Student: The target is the toxin HigB-2, with this sequence: MQYHTSMTYDQPMLTIVETRLFKNLVSDYWSEDERGEFCSWLANNPDSGDVIPGSGSCRKVRWKRQGSGKSGGVRIIYYNRLANGEIWLLTIYAKSAQENIPSHILKAIKEAIDHA

The starting minibinder is: DPLEEVLSFFKGIAKNKKEFKAYAKAKGVDINNSSDAFRFLLKIAKENGLFKKYSPLTVLEGILYYILKYLQ

Predicted structure:
Amino acid sequence: MQYHTSMTYDQPMLTIVETRLFKNLVSDYWSEDERGEFCSWLANNPDSGDVIPGSGSCRKVRWKRQGSGKSGGVRIIYYNRLANGEIWLLTIYAKSAQENIPSHILKAIKEAIDHA
Amino acid sequence: DPLEEVLSFFKGIAKNKKEFKAYAKAKGVDINNSSDAFRFLLKIAKENGLFKKYSPLTVLEGILYYILKYLQ
Repeated sequence: MQYHTSMTYDQPMLTIVETRLFKNLVSDYWSEDERGEFCSWLANNPDSGDVIPGSGSCRKVRWKRQGSGKSGGVRIIYYNRLANGEIWLLTIYAKSAQENIPSHILKAIKEAIDHA
Repeated sequence: DPLEEVLSFFKGIAKNKKEFKAYAKAKGVDINNSSDAFRFLLKIAKENGLFKKYSPLTVLEGILYYILKYLQ
């Protein structure tokens, strides 16, 4: 059996958990392949999104499809629930919506998830 | 489905942004952004017992879904 010569171990994988809200919205924006690509990337890059002040540490990340000609980056709001090894996808919406989701609503959703 | 029930409740009040703004104006509320809409929808949810009937997560998800799908 060949292992690396150092004490390298497989990193624990974070589990992507989708809210019902995210599940109902995502097909408006992504194919299953695009959804899988994003989730795999986020699981390896959980801190890449910008922290949303006042949201209880929810993050916003942009995502863009290459090569498809589809316009409009999307925004994904997520929350790292690291005690459980989970990343919770809270919602997805188009860049053109222009409106920030109020941070206190994101905090309330995150807290409802934590106390469920 | 509780999420669909919450959504149907709000769609029963207003099916689009124009109807929603008119409904709010009739109640003395001006809706200028998503924050105004969220605050007013939370008030409606509370006054109509939605937080007593459904989990807080279901109500909040329903409000946000309604805004994102129907108030654009």

Every structure and binding outcome we discuss comes from computation, not measurement. What does the binder swap Y65L do?

Tutor: Predicted affinity stays about the same. Y65, on the binder's fourth helix, rests against the target's helical residues L21, N24 and L25. Leucine reaches the same patch, so a smaller hydrophobic side chain seems adequate in this setting. The template, meaning the best design so far, remains the starting sequence.

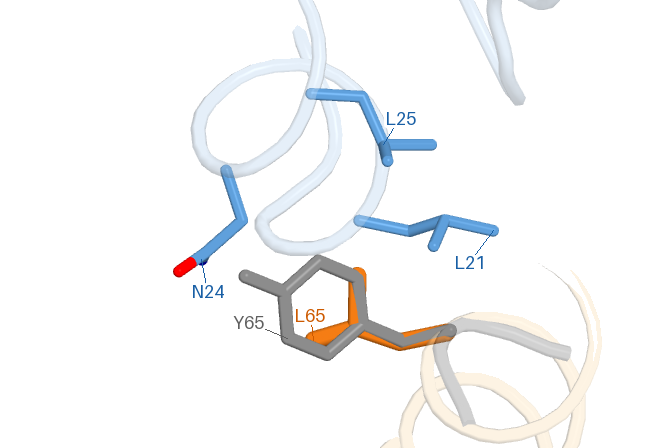
Y65L beside target L21, N24 and L25, with the old side chain gray, the new one orange and target residues blue. Each close-up shows one of several predicted models, with close polar atoms joined by dashes; the text counts only contacts that most of the models share.

Student: What about its neighbor, with L64K?

Tutor: That mutant is predicted to bind far worse. L64 nestles against the target's hydrophobic L21 and I101. With lysine, the binder adopts a different pose, in which K64 touches target L21 and L25 and forms a salt bridge with E99. The likely problem is that a charge is costly to bury between nonpolar residues. We keep leucine.

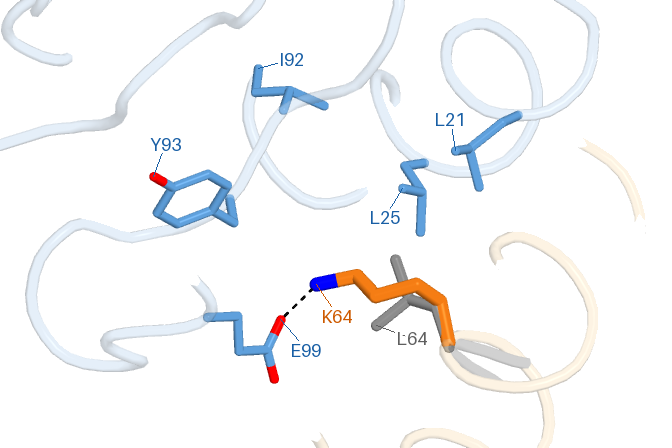
L64K, with the old binder laid onto the new pose, near target L21, L25, I92, Y93 and E99.

Student: How does L3F fare?

Tutor: It is expected to enhance affinity, and it becomes the template. In helix 1, leucine touches only target R20, whereas the larger phenylalanine also reaches N24. Elsewhere, binder E4 gains a salt bridge with target R20, binder E61 a hydrogen bond to target T19, and binder L68 a contact with target L25. The ring may help seat the binder along this target helix.

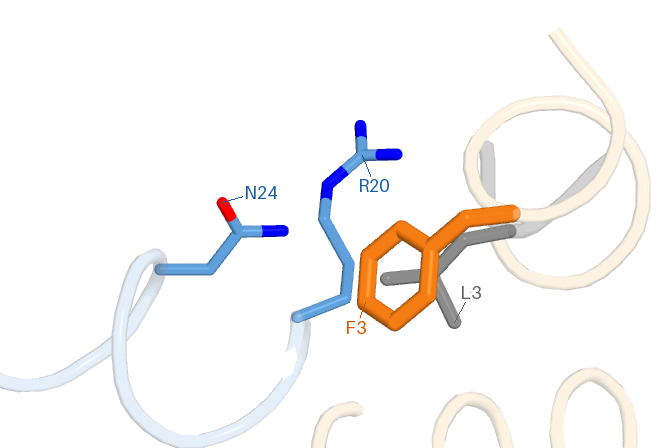
L3F beside target R20 and N24.

Student: And L68Q?

Tutor: Predicted affinity increases. L68, in helix 4, lies against target L25, Y93 and Q98. Glutamine instead hydrogen-bonds to T91 and the backbone of I92, on a target strand. Its amide probably satisfies polar groups there that leucine cannot. Binder S34 also trades a hydrogen bond to target Q98 for contact with P102, and binder L64 reaches target I105. Q68 joins F3 in the template.

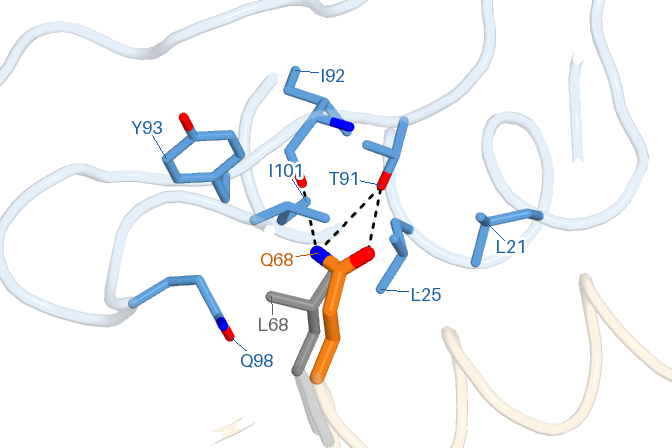
L68Q among target residues including T91, I92, Y93 and Q98.

Student: What happens with Q72L?

Tutor: The swap is predicted to be harmless, but brings no gain and isn't kept. Q72, at the binder's C-terminus, only grazes target A97 and Q98, and leucine merely brushes E99. Neither seems engaged enough to matter. Binder K69 loses its contact with target L25 at no apparent cost.

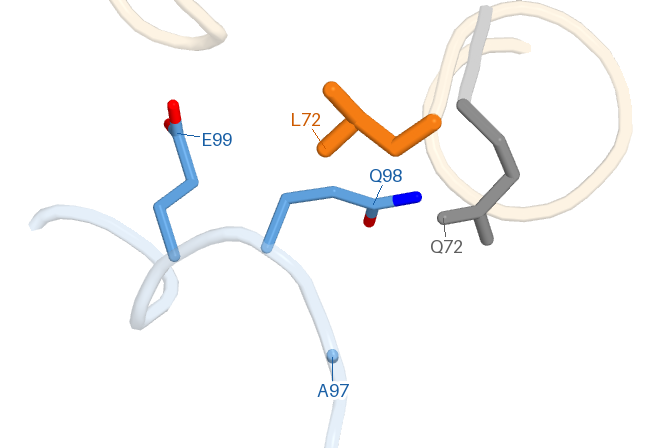
Q72L near target A97, Q98 and E99.

Student: What does A22E do?

Tutor: It leaves predicted affinity essentially unchanged. This helix 2 position makes no lasting contact with the target as either alanine or glutamate, so the new charge presumably faces solvent. A few contacts shift elsewhere, including the loss of binder K69's contact with target L25. The template stays as it is.

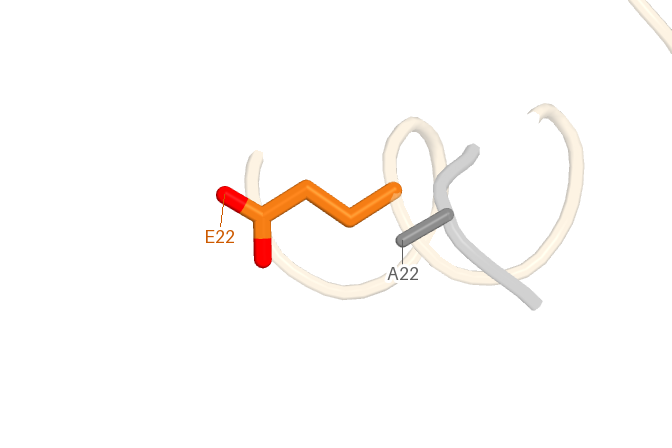
A22E, with no target residue close enough to be drawn.

Student: How about K69H?

Tutor: This swap is expected to reduce affinity. K69, in helix 4, lays its long side chain against target L25 and forms a salt bridge with D28. Histidine, shorter and mostly uncharged, only skims D28. Since other mutants lose the L25 contact harmlessly, the missing charge pair is the likelier cause here. Lysine stays.

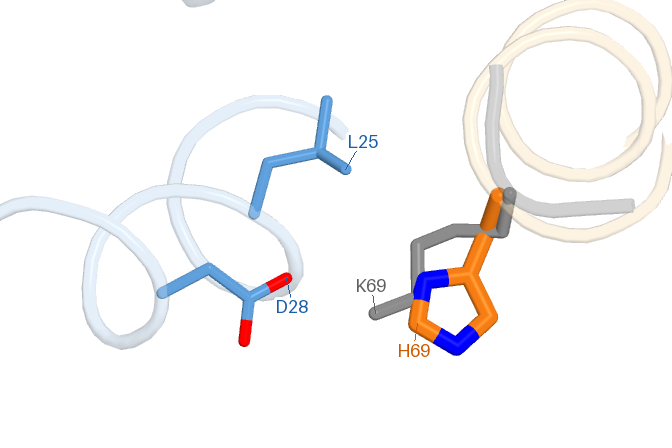
K69H beside target L25 and D28.

Student: Back at the C-terminus, what about Q72M?

Tutor: The mutant is predicted to bind about as well as the template, which we retain. Like leucine, methionine exchanges a glancing contact with target A97 and Q98 for one with E99. Binder Q68 picks up target I101, while binder K69 lets go of target L25. A hydrophobic side chain seems to find little to hold at this end.

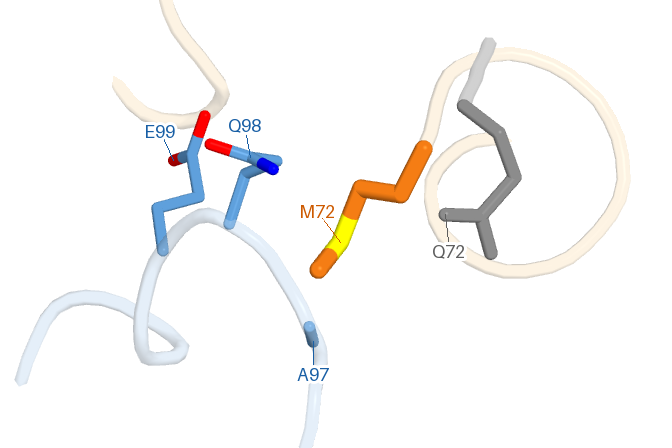
Q72M near target A97, Q98 and E99.

Student: What does Y65L do now that the template carries F3 and Q68?

Tutor: Here it is predicted to be harmful, so tyrosine stays. Both side chains still touch target L21, N24 and L25. Binder E61 gains packing against target T19, and binder K69 loses target L25, but that loss also occurs in harmless swaps. The contacts don't explain the drop. Still, it shows that a swap tolerated on one template may not be on another.

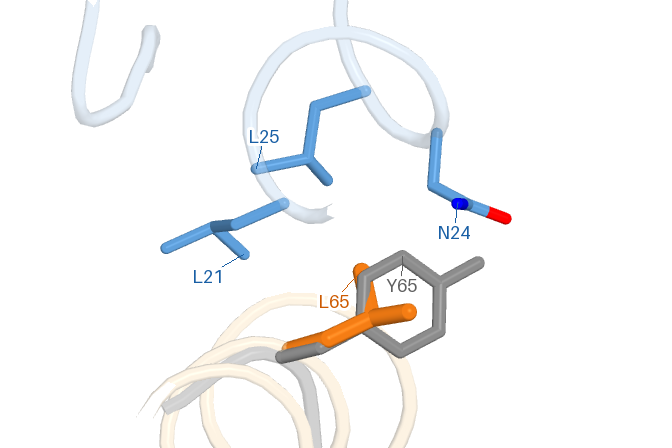
Y65L on the template carrying F3 and Q68, beside target L21, N24 and L25.

Student: And L64V?

Tutor: Predicted affinity holds about level. Leucine now touches target L21, I101, I105 and I109, while the shorter valine keeps only L21 and I101. Meanwhile, binder F38 gains contact with target I101 and P102. Set beside the lysine mutant, this suggests that being nonpolar matters more at position 64 than exact size. The template keeps L64.

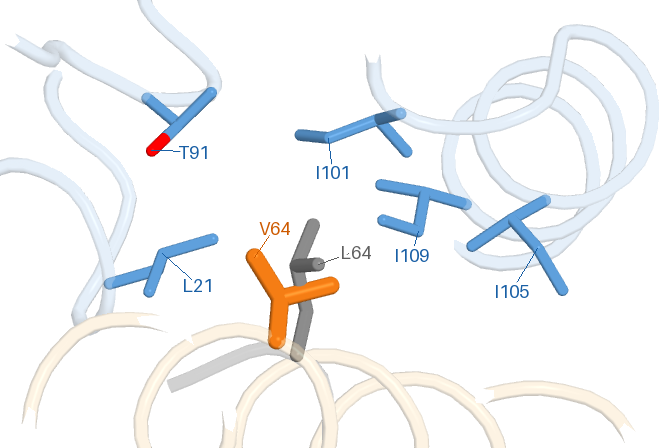
L64V among target L21, T91, I101, I105 and I109.

Student: What comes of F38G?

Tutor: This mutant is predicted to bind better. F38, in helix 3, presses against target H104 and I105, which glycine hardly reaches. However, binder R39 now lies against target H104 and hydrogen-bonds to it through its own backbone, and binder S34 gains a hydrogen bond to the backbone of target N100. Removing the bulky ring may let helix 3 settle closer, outweighing glycine's usual cost to a helix. G38 enters the template.

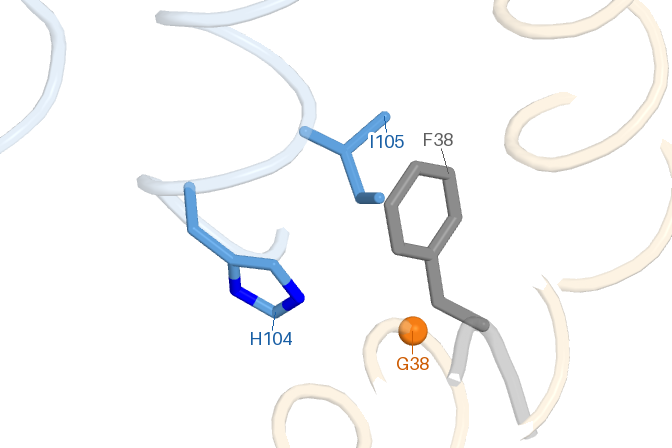
F38G beside target H104 and I105.

Student: What about D1W?

Tutor: No real change in affinity is expected. The binder's N-terminal aspartate forms a salt bridge with target R20, whereas tryptophan finds no stable contact. Binder E4 loses its bridge to R20 too. These charge pairs may contribute little, as is common for those exposed to water. The swap isn't carried forward.

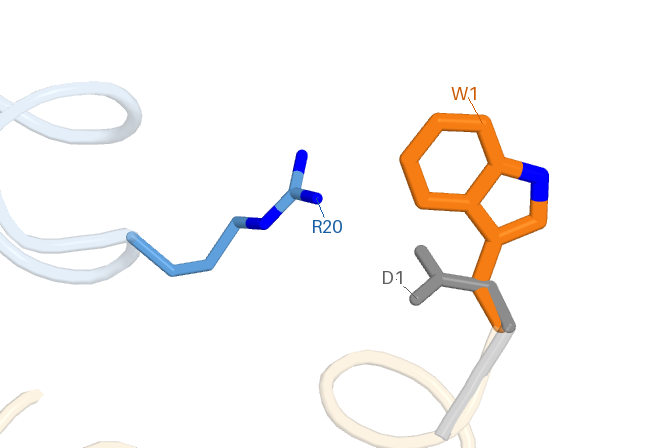
D1W near target R20.

Student: How does F3Y compare with the template?

Tutor: The two are predicted to bind about equally well. Both rings lie against target R20, and tyrosine's hydroxyl adds a hydrogen bond to N24. Binder E61, meanwhile, goes from hydrogen-bonding with target T19 to simply touching it. The aromatic ring appears to be the useful feature, and F3 stays.

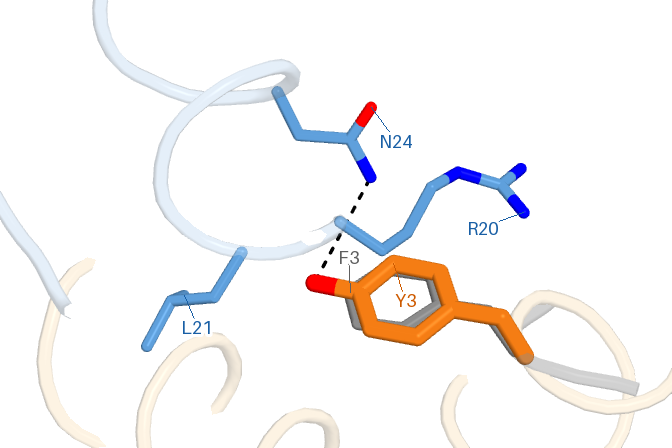
F3Y beside target R20, L21 and N24.

Student: And Y65E?

Tutor: It is predicted to be harmless, though no improvement, so we keep tyrosine. Glutamate still touches target L21, gives up L25, and hydrogen-bonds to N24 where the ring rests against it. Binder I67 gains contact with target P102, while binder K69 loses its salt bridge with target D28. The gains may offset the losses, and that bridge is evidently dispensable in some settings.

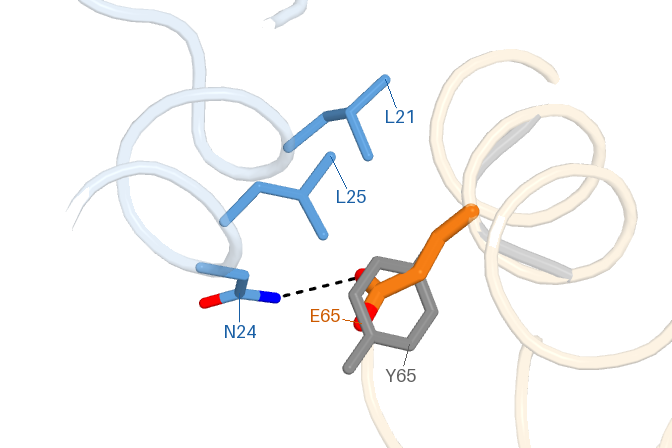
Y65E beside target L21, N24 and L25.

Student: What does L60F do?

Tutor: Predicted affinity hardly moves. L60, in helix 4, sits against A108 and I109 on a target helix. Phenylalanine keeps those and extends to A112, while binder I63 picks up target I105. This nonpolar surface seems to have room for a ring without rewarding it, so the template is unchanged.

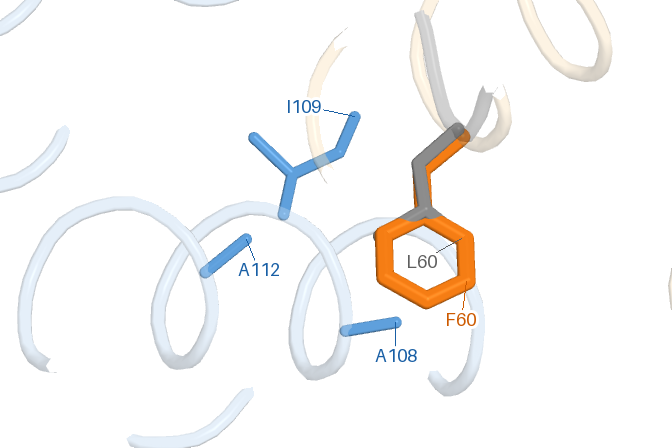
L60F beside target A108, I109 and A112.

Student: What about K52D?

Tutor: The charge reversal is predicted to be neutral for binding. Position 52 lies in a binder loop, and neither lysine nor aspartate keeps any contact with the target, which probably explains the indifference. Lysine remains.

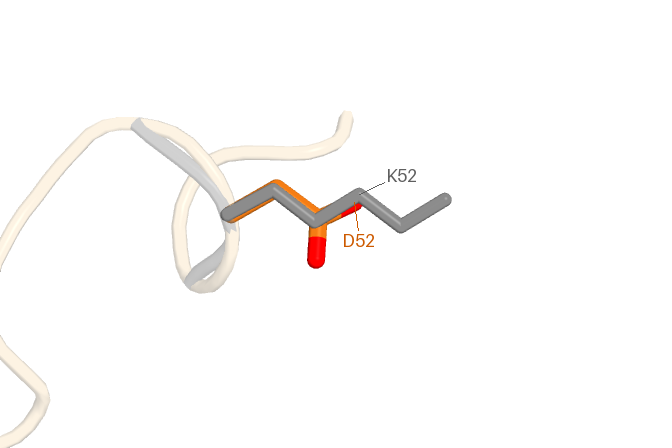
K52D, with no target residue near enough to be shown.

Student: Which design ranks best overall?

Tutor: The one carrying L3F, F38G and L68Q. It is predicted to bind far better than the starting design, and its interface is modelled with confidence. Its sequence is: DPFEEVLSFFKGIAKNKKEFKAYAKAKGVDINNSSDAGRFLLKIAKENGLFKKYSPLTVLEGILYYIQKYLQ

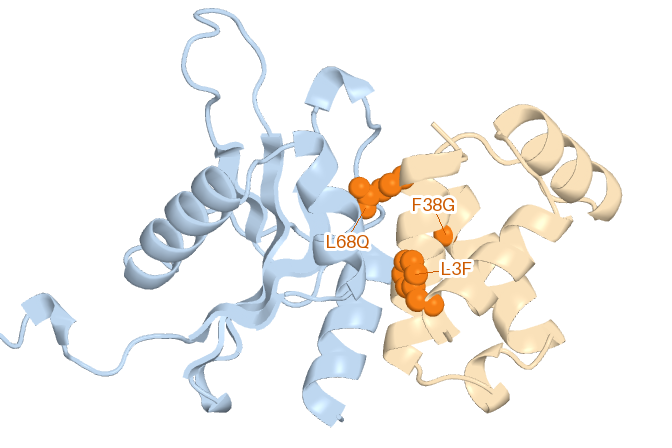
The whole final complex, with the target pale blue, the binder pale orange and the changes L3F, F38G and L68Q as orange spheres.

Student: So what does this target want from a binder?

Tutor: The predictions favor a nonpolar face on helix 4, with binder L57, L60 and L64 covering target L21 and the hydrophobic residues from I101 to I113. Valine at 64 and phenylalanine at 60 are tolerated. Around that face, they favor well-placed polar groups: glutamine at 68 to hydrogen-bond with the target strand at T91 and I92, and lysine at 69 to reach target D28. Binder E61 hydrogen-bonds to target T19 and the backbone of R20 and L21, though no swap tests it or binder L57.

On the flanks, the models prefer an aromatic ring at binder position 3, against target R20, and glycine over phenylalanine at 38, with binder S34 and R39 engaging target N100 and H104. Tyrosine is a dependable choice at binder position 65, where glutamate is also tolerated and leucine's effect depends on the template.

Above all, the predictions argue against putting lysine's charge at binder position 64, and also against histidine at 69. The swaps at peripheral positions 1, 22, 52 and 72 are expected to do little for affinity either way.